Designing a minibinder for the exodeoxyribonuclease 7 small subunit

Target, the small subunit of exodeoxyribonuclease 7 from an Oscillospiraceae bacterium: MNKFEDNMKELEEIVNSLESGKASLDECVTLFEKGVKLTDECVNMLNSAEQKIKILVEKTNGEVVEEDFDENSEQ
Starting binder, a 93-residue helical minibinder: MRRRRRRTIRRRRVRLVELALRLFRRGGRALRRISVDDHPDIREAFVSLGIRAFERLEGADRGEARARLRFYLSELRELRREVERARRRRRRR

The structures and outcomes below all come from a computational model; they are likely, but none has been verified by experiment.

The target site is mostly helical and has two characters. Nonpolar residues, among them M8, L11, V15, F32, V36, V43, L46, A49 and I53, form a greasy surface. Around them sit acids: E5, E12, E19, E33, D40 and E50. The starting binder answers both. Its long first helix lays I9, L16, L19 and L23 on the greasy surface, while R12, R13, R15, R22 and R26 pair with acids. Its second helix adds F46, L49, R56 and L57. In each round, substitutions are made on the current lead, which changes only when a variant is predicted to beat it.

1. What happens if a nonpolar side chain in the binder's first helix is cut short, I to A at position 9? The substitution is predicted to diminish binding greatly, and the starting design remains the lead. I9 rests on the target's A49. The model finds no reliable placement for the variant, so its new contacts can't be read. The likely cost is lost nonpolar surface, since alanine is much smaller.

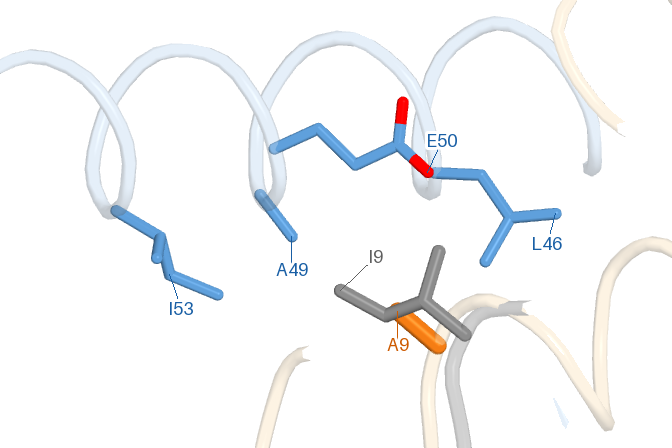
The binder's I to A substitution at position 9, old side chain gray and new one orange, near the target's L46, A49, E50 and I53 in blue. Only one of the repeated predictions is pictured each time, with dashes for its possible hydrogen bonds; the description keeps to bonds found in a majority of the models.

2. Can a larger side chain do more near the far end of that helix, with A to M at position 30? It is predicted to be tolerated, with binding about level, so the lead stays. Alanine already sits against the target's C28, and methionine touches the same residue. The extra bulk reaches no new partner, which probably explains the small effect.

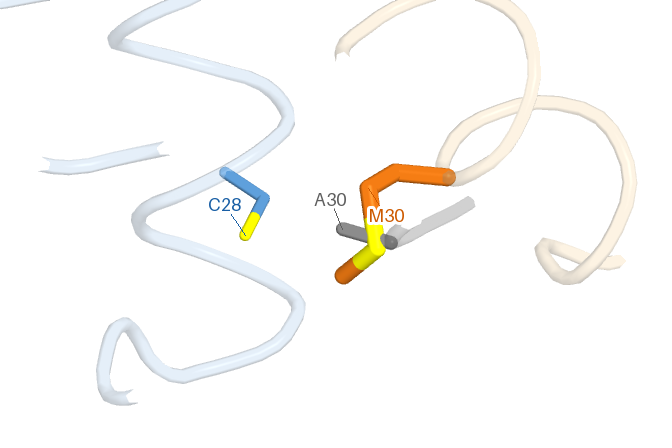
The binder's A to M substitution at position 30, beside the target's C28.

3. How does the first helix take a swap of characters, with I to K at position 9 and R to I at position 26? The pair is predicted to be severely damaging and is dropped. I9 covers the target's A49, while R26 lies on L18 and E19 and forms a salt bridge with E19. The variant has no dependable pose. A charge replaces a greasy contact and a greasy residue replaces a charged one, a plausible double mismatch, though the shares can't be separated.

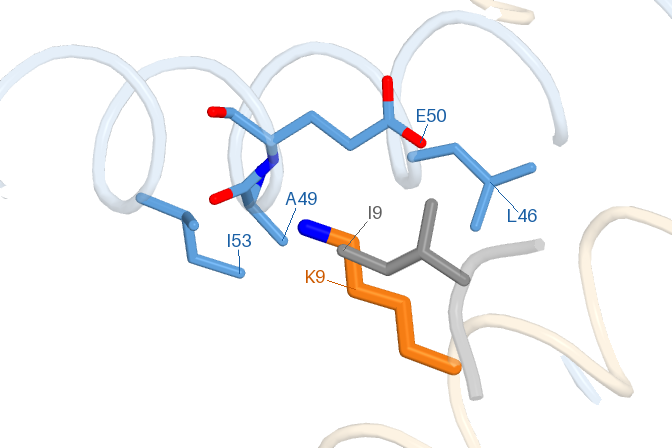
The binder's I to K substitution at position 9, near the target's L46, A49, E50 and I53.

4. What if two side chains shrink together, R to S at position 13 in the first helix and L to V at position 49 in the second? This variant is expected to be a weaker binder, and the lead holds. R13 packs on the target's L46, hydrogen-bonds to N47 and forms a salt bridge with E50; serine only grazes L46. V49 still rests on V36, as leucine did. The lost charge pairing is the likelier cause, but the two changes aren't tested apart.

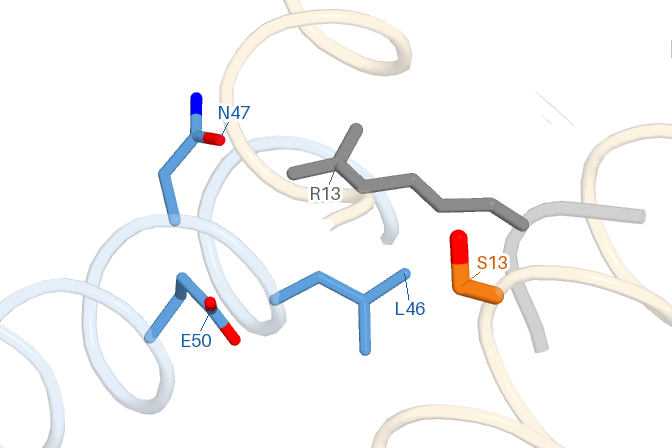
The binder's R to S substitution at position 13, near the target's L46, N47 and E50.

5. Could an aromatic ring at one position make up for a trimmed one at another, with L to F at position 23 and I to A at position 9? The combination is predicted to bind more weakly, and the lead is unchanged. L23 sits among the target's V15, F32, G35 and V36, and I9 on A49. No trustworthy pose emerges for the pair. Since I9 to alanine is predicted to hurt by itself, this round says little about phenylalanine at 23.

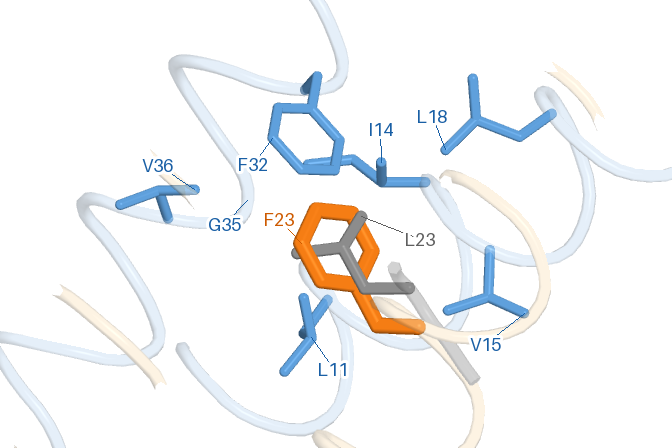
The binder's L to F substitution at position 23, near the target's L11, I14, V15, L18, F32, G35 and V36.

6. Does the arginine facing an acid have to be an arginine, or will R to Y at position 26 serve? Predicted binding is essentially unchanged, and the lead keeps its arginine. Both side chains lie against the target's L18 and E19. Tyrosine gives up the salt bridge with E19 but forms a hydrogen bond to it, so a polar link probably survives.

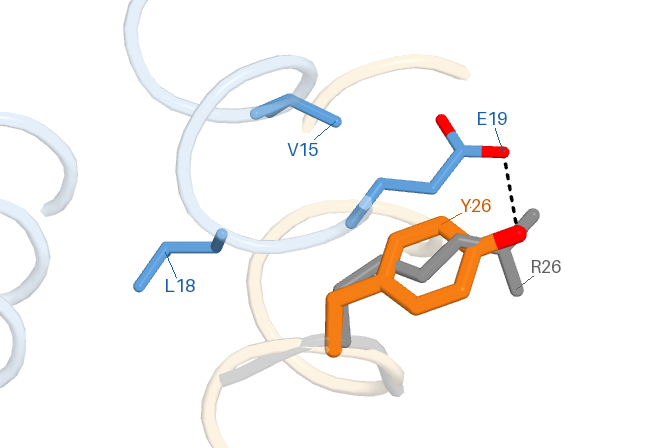
The binder's R to Y substitution at position 26, near the target's V15, L18 and E19.

7. Can two first-helix arginines be replaced at once, R to N at position 13 and R to K at position 22? The double substitution is expected to hurt badly, and the lead stands. R13 serves the target's L46, N47 and E50; R22 packs on V15, hydrogen-bonds to N16 and forms a salt bridge with E19. No reliable pose shows what replaces these contacts. Asparagine carries no charge for E50, whereas lysine keeps its charge, so position 13 is the likelier weak point, but that remains unproven.

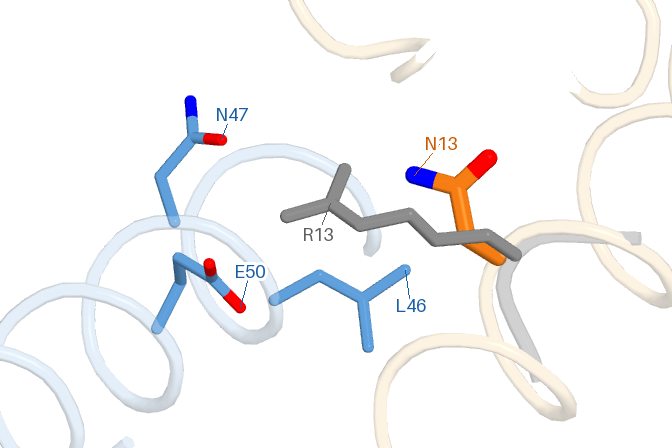
The binder's R to N substitution at position 13, near the target's L46, N47 and E50.

8. How much does the binder's loose starting end care about its charged residue, R to K at position 2? It is predicted to make no real difference, and the lead is kept. The arginine merely brushes the target's V57, and the lysine holds no lasting contact. With the charge retained and little contact to lose, a flat result is unsurprising.

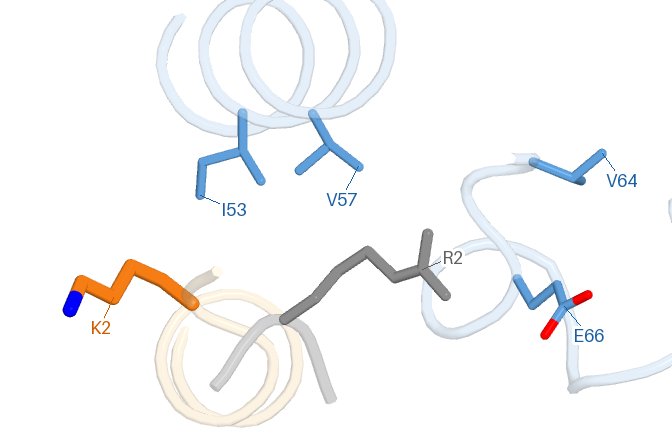
The binder's R to K substitution at position 2, near the target's I53, V57, V64 and E66.

9. What if a greasy residue turns acidic while an arginine turns aromatic, L to E at position 23 and R to F at position 5? Together they are predicted to be highly damaging, and the lead is untouched. L23 is surrounded by the target's V15, F32, G35 and V36, and R5 packs on I53. The model can't place the variant with confidence. A negative charge suits a nonpolar patch poorly, which makes L23 the suspect, though the pair doesn't prove it.

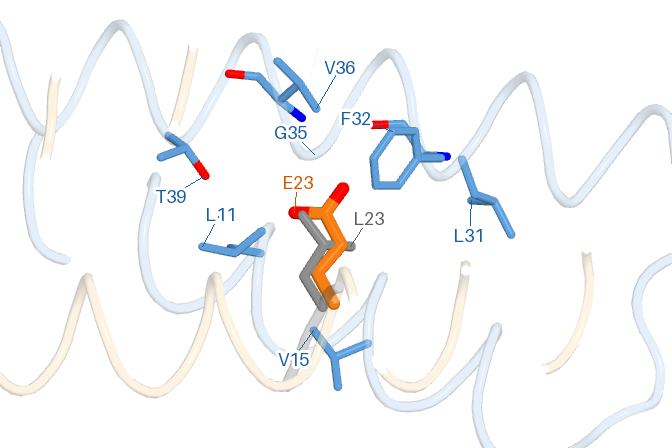
The binder's L to E substitution at position 23, near the target's L11, V15, L31, F32, G35, V36 and T39.

10. Do residues without target contacts matter, as in R to Y at position 3 and L to A at position 31, both in the first helix? This pair is predicted to weaken binding sharply, so the lead remains. Neither original residue has a steady contact with the target, and the variant has no dependable pose. The contacts therefore don't explain the loss, nor show which substitution drives it.

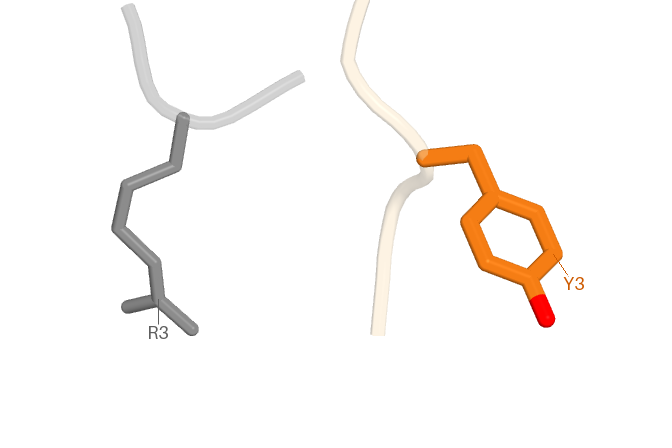
The binder's R to Y substitution at position 3, laid onto the earlier design's pose, with no target residue close enough to be drawn.

11. What does a polar side chain do at the edge of the second helix, I to Q at position 42? It is predicted to boost binding, and Q42 is carried forward in a new lead. Isoleucine only skims the target's V29, and glutamine makes no steady contact at all. Elsewhere, the binder's R52 gains a salt bridge with the target's D40. That added charge pairing may account for some of the gain.

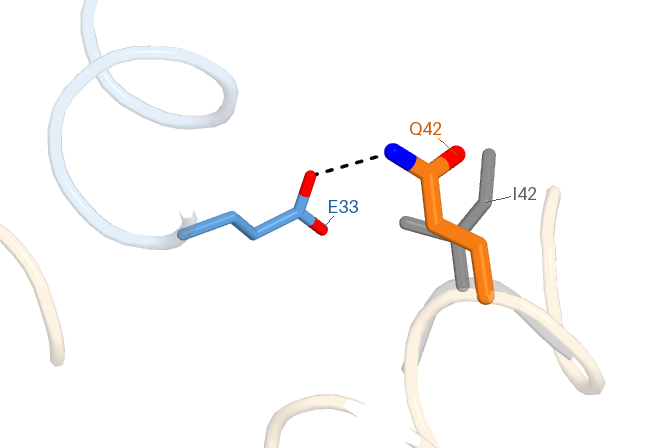
The binder's I to Q substitution at position 42, with the old binder laid onto the new pose, near the target's E33.

12. Can the arginine-rich start of the first helix spare a charge, R to L at position 4? The answer is a predicted tie, so the current lead keeps R4. Neither arginine nor leucine holds a steady target contact here, which fits the lack of effect.

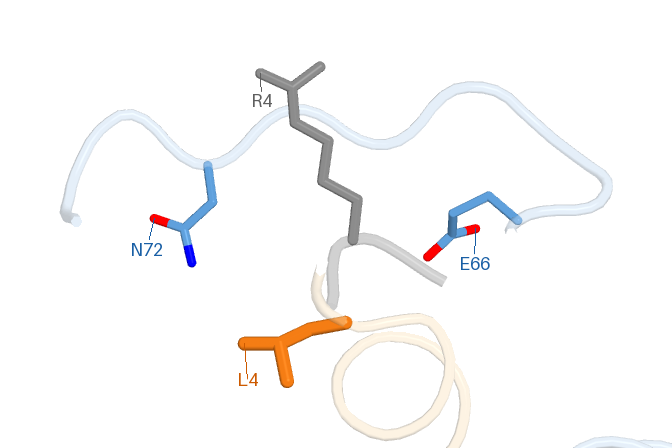
The binder's R to L substitution at position 4, near the target's E66 and N72.

13. Is there room for a small polar group in the second helix, A to T at position 45? It is predicted to be tolerated without improving the current lead, which stays. Alanine has no steady contact, and threonine just reaches the target's E33. The binder's R33 also comes to rest on the target's L25, and its L49 on K37. These extra touches evidently add little in the prediction.

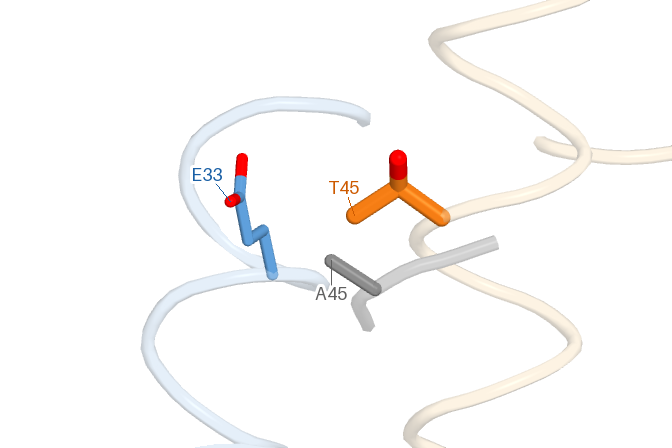
The binder's A to T substitution at position 45, near the target's E33.

14. Will a polar ring work in the greasy patch, with L to H at position 23 alongside R to L at position 4? The pair is predicted to bind less tightly, and the lead doesn't change. H23 still touches the target's V15, F32 and G35, adds L11, and hydrogen-bonds through its side chain to the backbone of F32, but V36 is lost. So is the salt bridge between the binder's R52 and the target's D40. As R4 to leucine is neutral alone on this lead, histidine is the probable culprit, perhaps because it is too polar here.

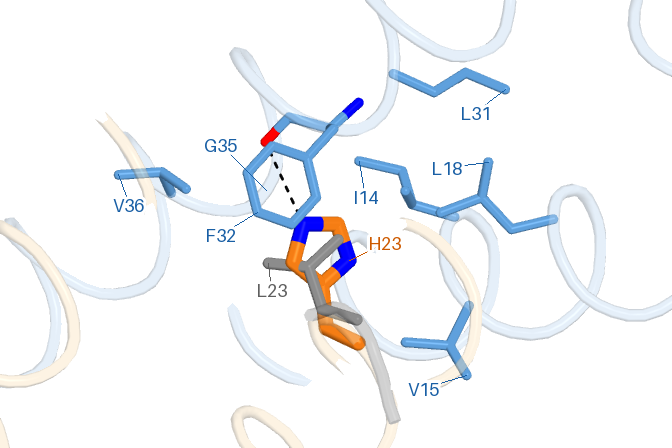
The binder's L to H substitution at position 23, near the target's I14, V15, L18, L31, F32, G35 and V36.

15. What if R to L at position 4 is joined instead by F to L at position 24, also in the first helix? This combination is predicted to be advantageous, and both leucines enter the new lead. L24 rests on the target's F32, just as phenylalanine did. L4 now packs on I53 and F69, with a backbone-to-backbone hydrogen bond to F69. The new nonpolar contact may help, but L4 is neutral by itself in the previous lead, so the gain may depend on L24 or on the pairing.

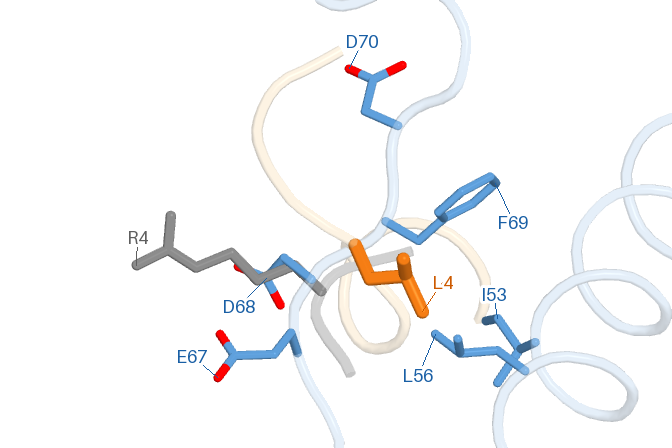
The binder's R to L substitution at position 4, with the old binder laid onto the new pose, near the target's I53, L56, E67, D68, F69 and D70.

16. Does this lead accept L to H at position 23 as a lone substitution? It is predicted to be strongly damaging, and L23 stays. The histidine trades the target's V36 for L11 and gains a side-chain hydrogen bond to the backbone of F32, yet the whole pose shifts. The binder's R33, L49 and A53 lose their contacts with the target's L25, K37 and D40. A polar ring among nonpolar neighbors is the likely problem.

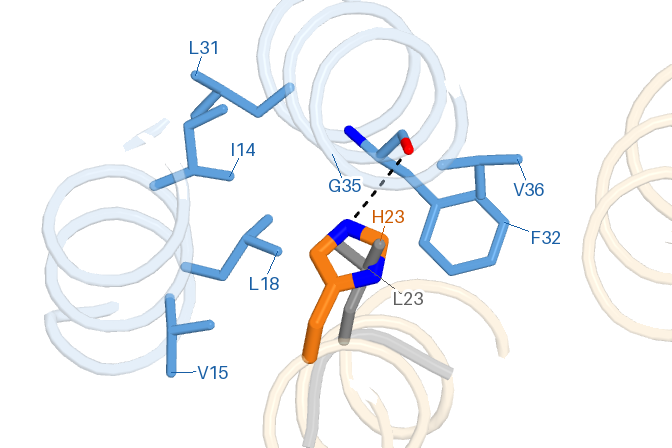
The binder's L to H substitution at position 23, near the target's I14, V15, L18, L31, F32, G35 and V36.

17. Can less bulk serve the second helix, with F to V at position 46 and M to N at position 1? The pair is expected to be a stronger binder and becomes the current lead. F46 packs on the target's V29 and E33; V46 packs on F32 and E33. M1 only skims S73, and N1 has no steady contact. L4 also loses its hold on I53. The contacts don't clearly explain the gain, and neither substitution is tested alone.

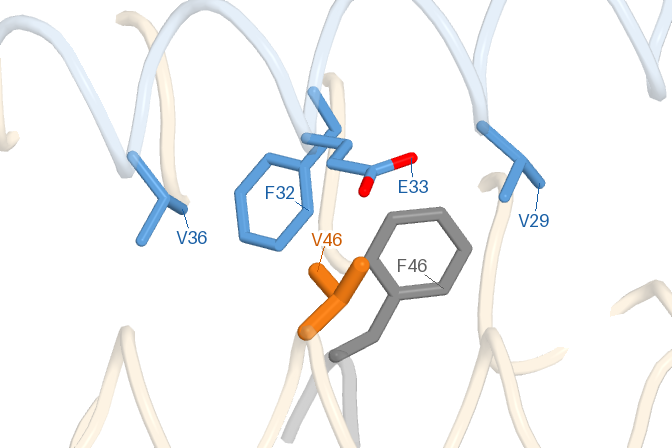
The binder's F to V substitution at position 46, near the target's V29, F32, E33 and V36.

18. How do R to T at position 5 in the first helix and A to Y at position 65 in the third fare together? Predicted binding barely moves, so the lead is retained. R5 grazes the target's E67 and T5 grazes I53, while position 65 has no steady contact either way. The binder's R3 gains a salt bridge with E66, and L4 packs on F69, without a predicted benefit. With so little contact at either position, the flat result makes sense.

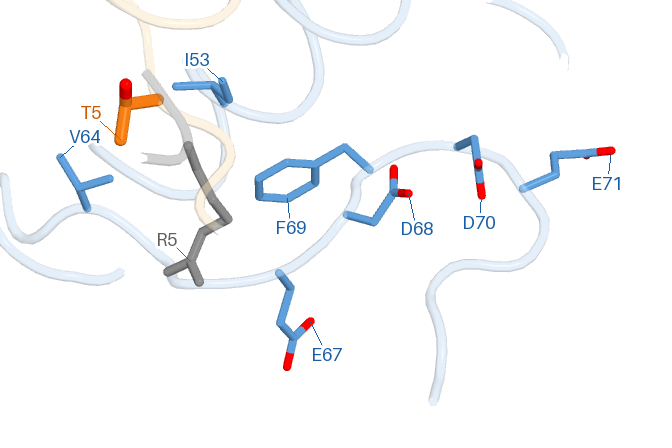
The binder's R to T substitution at position 5, near the target's I53, V64, E67, D68, F69, D70 and E71.

The overall best is the lead from round 17, which carries N1, L4, L24, Q42 and V46 and is predicted to bind far more tightly than the starting design.

Final binder: NRRLRRRTIRRRRVRLVELALRLLRRGGRALRRISVDDHPDQREAVVSLGIRAFERLEGADRGEARARLRFYLSELRELRREVERARRRRRRR

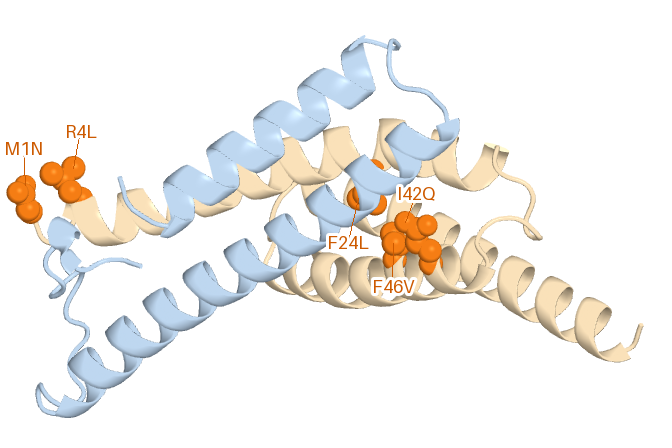
The whole final complex, target pale blue and binder pale orange, with the side chains that differ from the start shown as orange spheres.

What does this target want from a binder? The predictions favor a first helix with a nonpolar stripe flanked by arginines. Position 9 needs a full-sized nonpolar side chain against A49 and I53: alanine alone is predicted to cost a great deal. Position 23 favors leucine among V15, F32, G35 and V36. Histidine there is predicted to hurt even with a new hydrogen bond, and glutamate does badly in a pair. L16 and L19 extend the stripe over M8, L11 and V43, though neither is tested.

Charge matters around that stripe. R13 reaches L46, N47 and E50, and both variants that replace it with a small uncharged residue are predicted to be weaker, though each carries a second substitution. R12 and R15 pair with E5, R22 with E19, and R56 with D40; these look worth keeping on contacts alone. Position 26 is more forgiving, since tyrosine can also engage E19.

The second helix seems to need modest nonpolar side chains: V46 on F32 and E33, L49 on V36 and K37, and L57 on V43. Valine at 46 and leucine at 24 appear only in favorable pairs, so their own worth is unsettled. At the edge, glutamine at 42 is predicted to help by itself, while positions 2, 5 and 30 tolerate the changes tried.

The main things to avoid are trimming I9, placing polar or acidic groups at 23, and giving up the charge at 13. Lack of contact is no guarantee of freedom either, as the joint change at 3 and 31 suggests.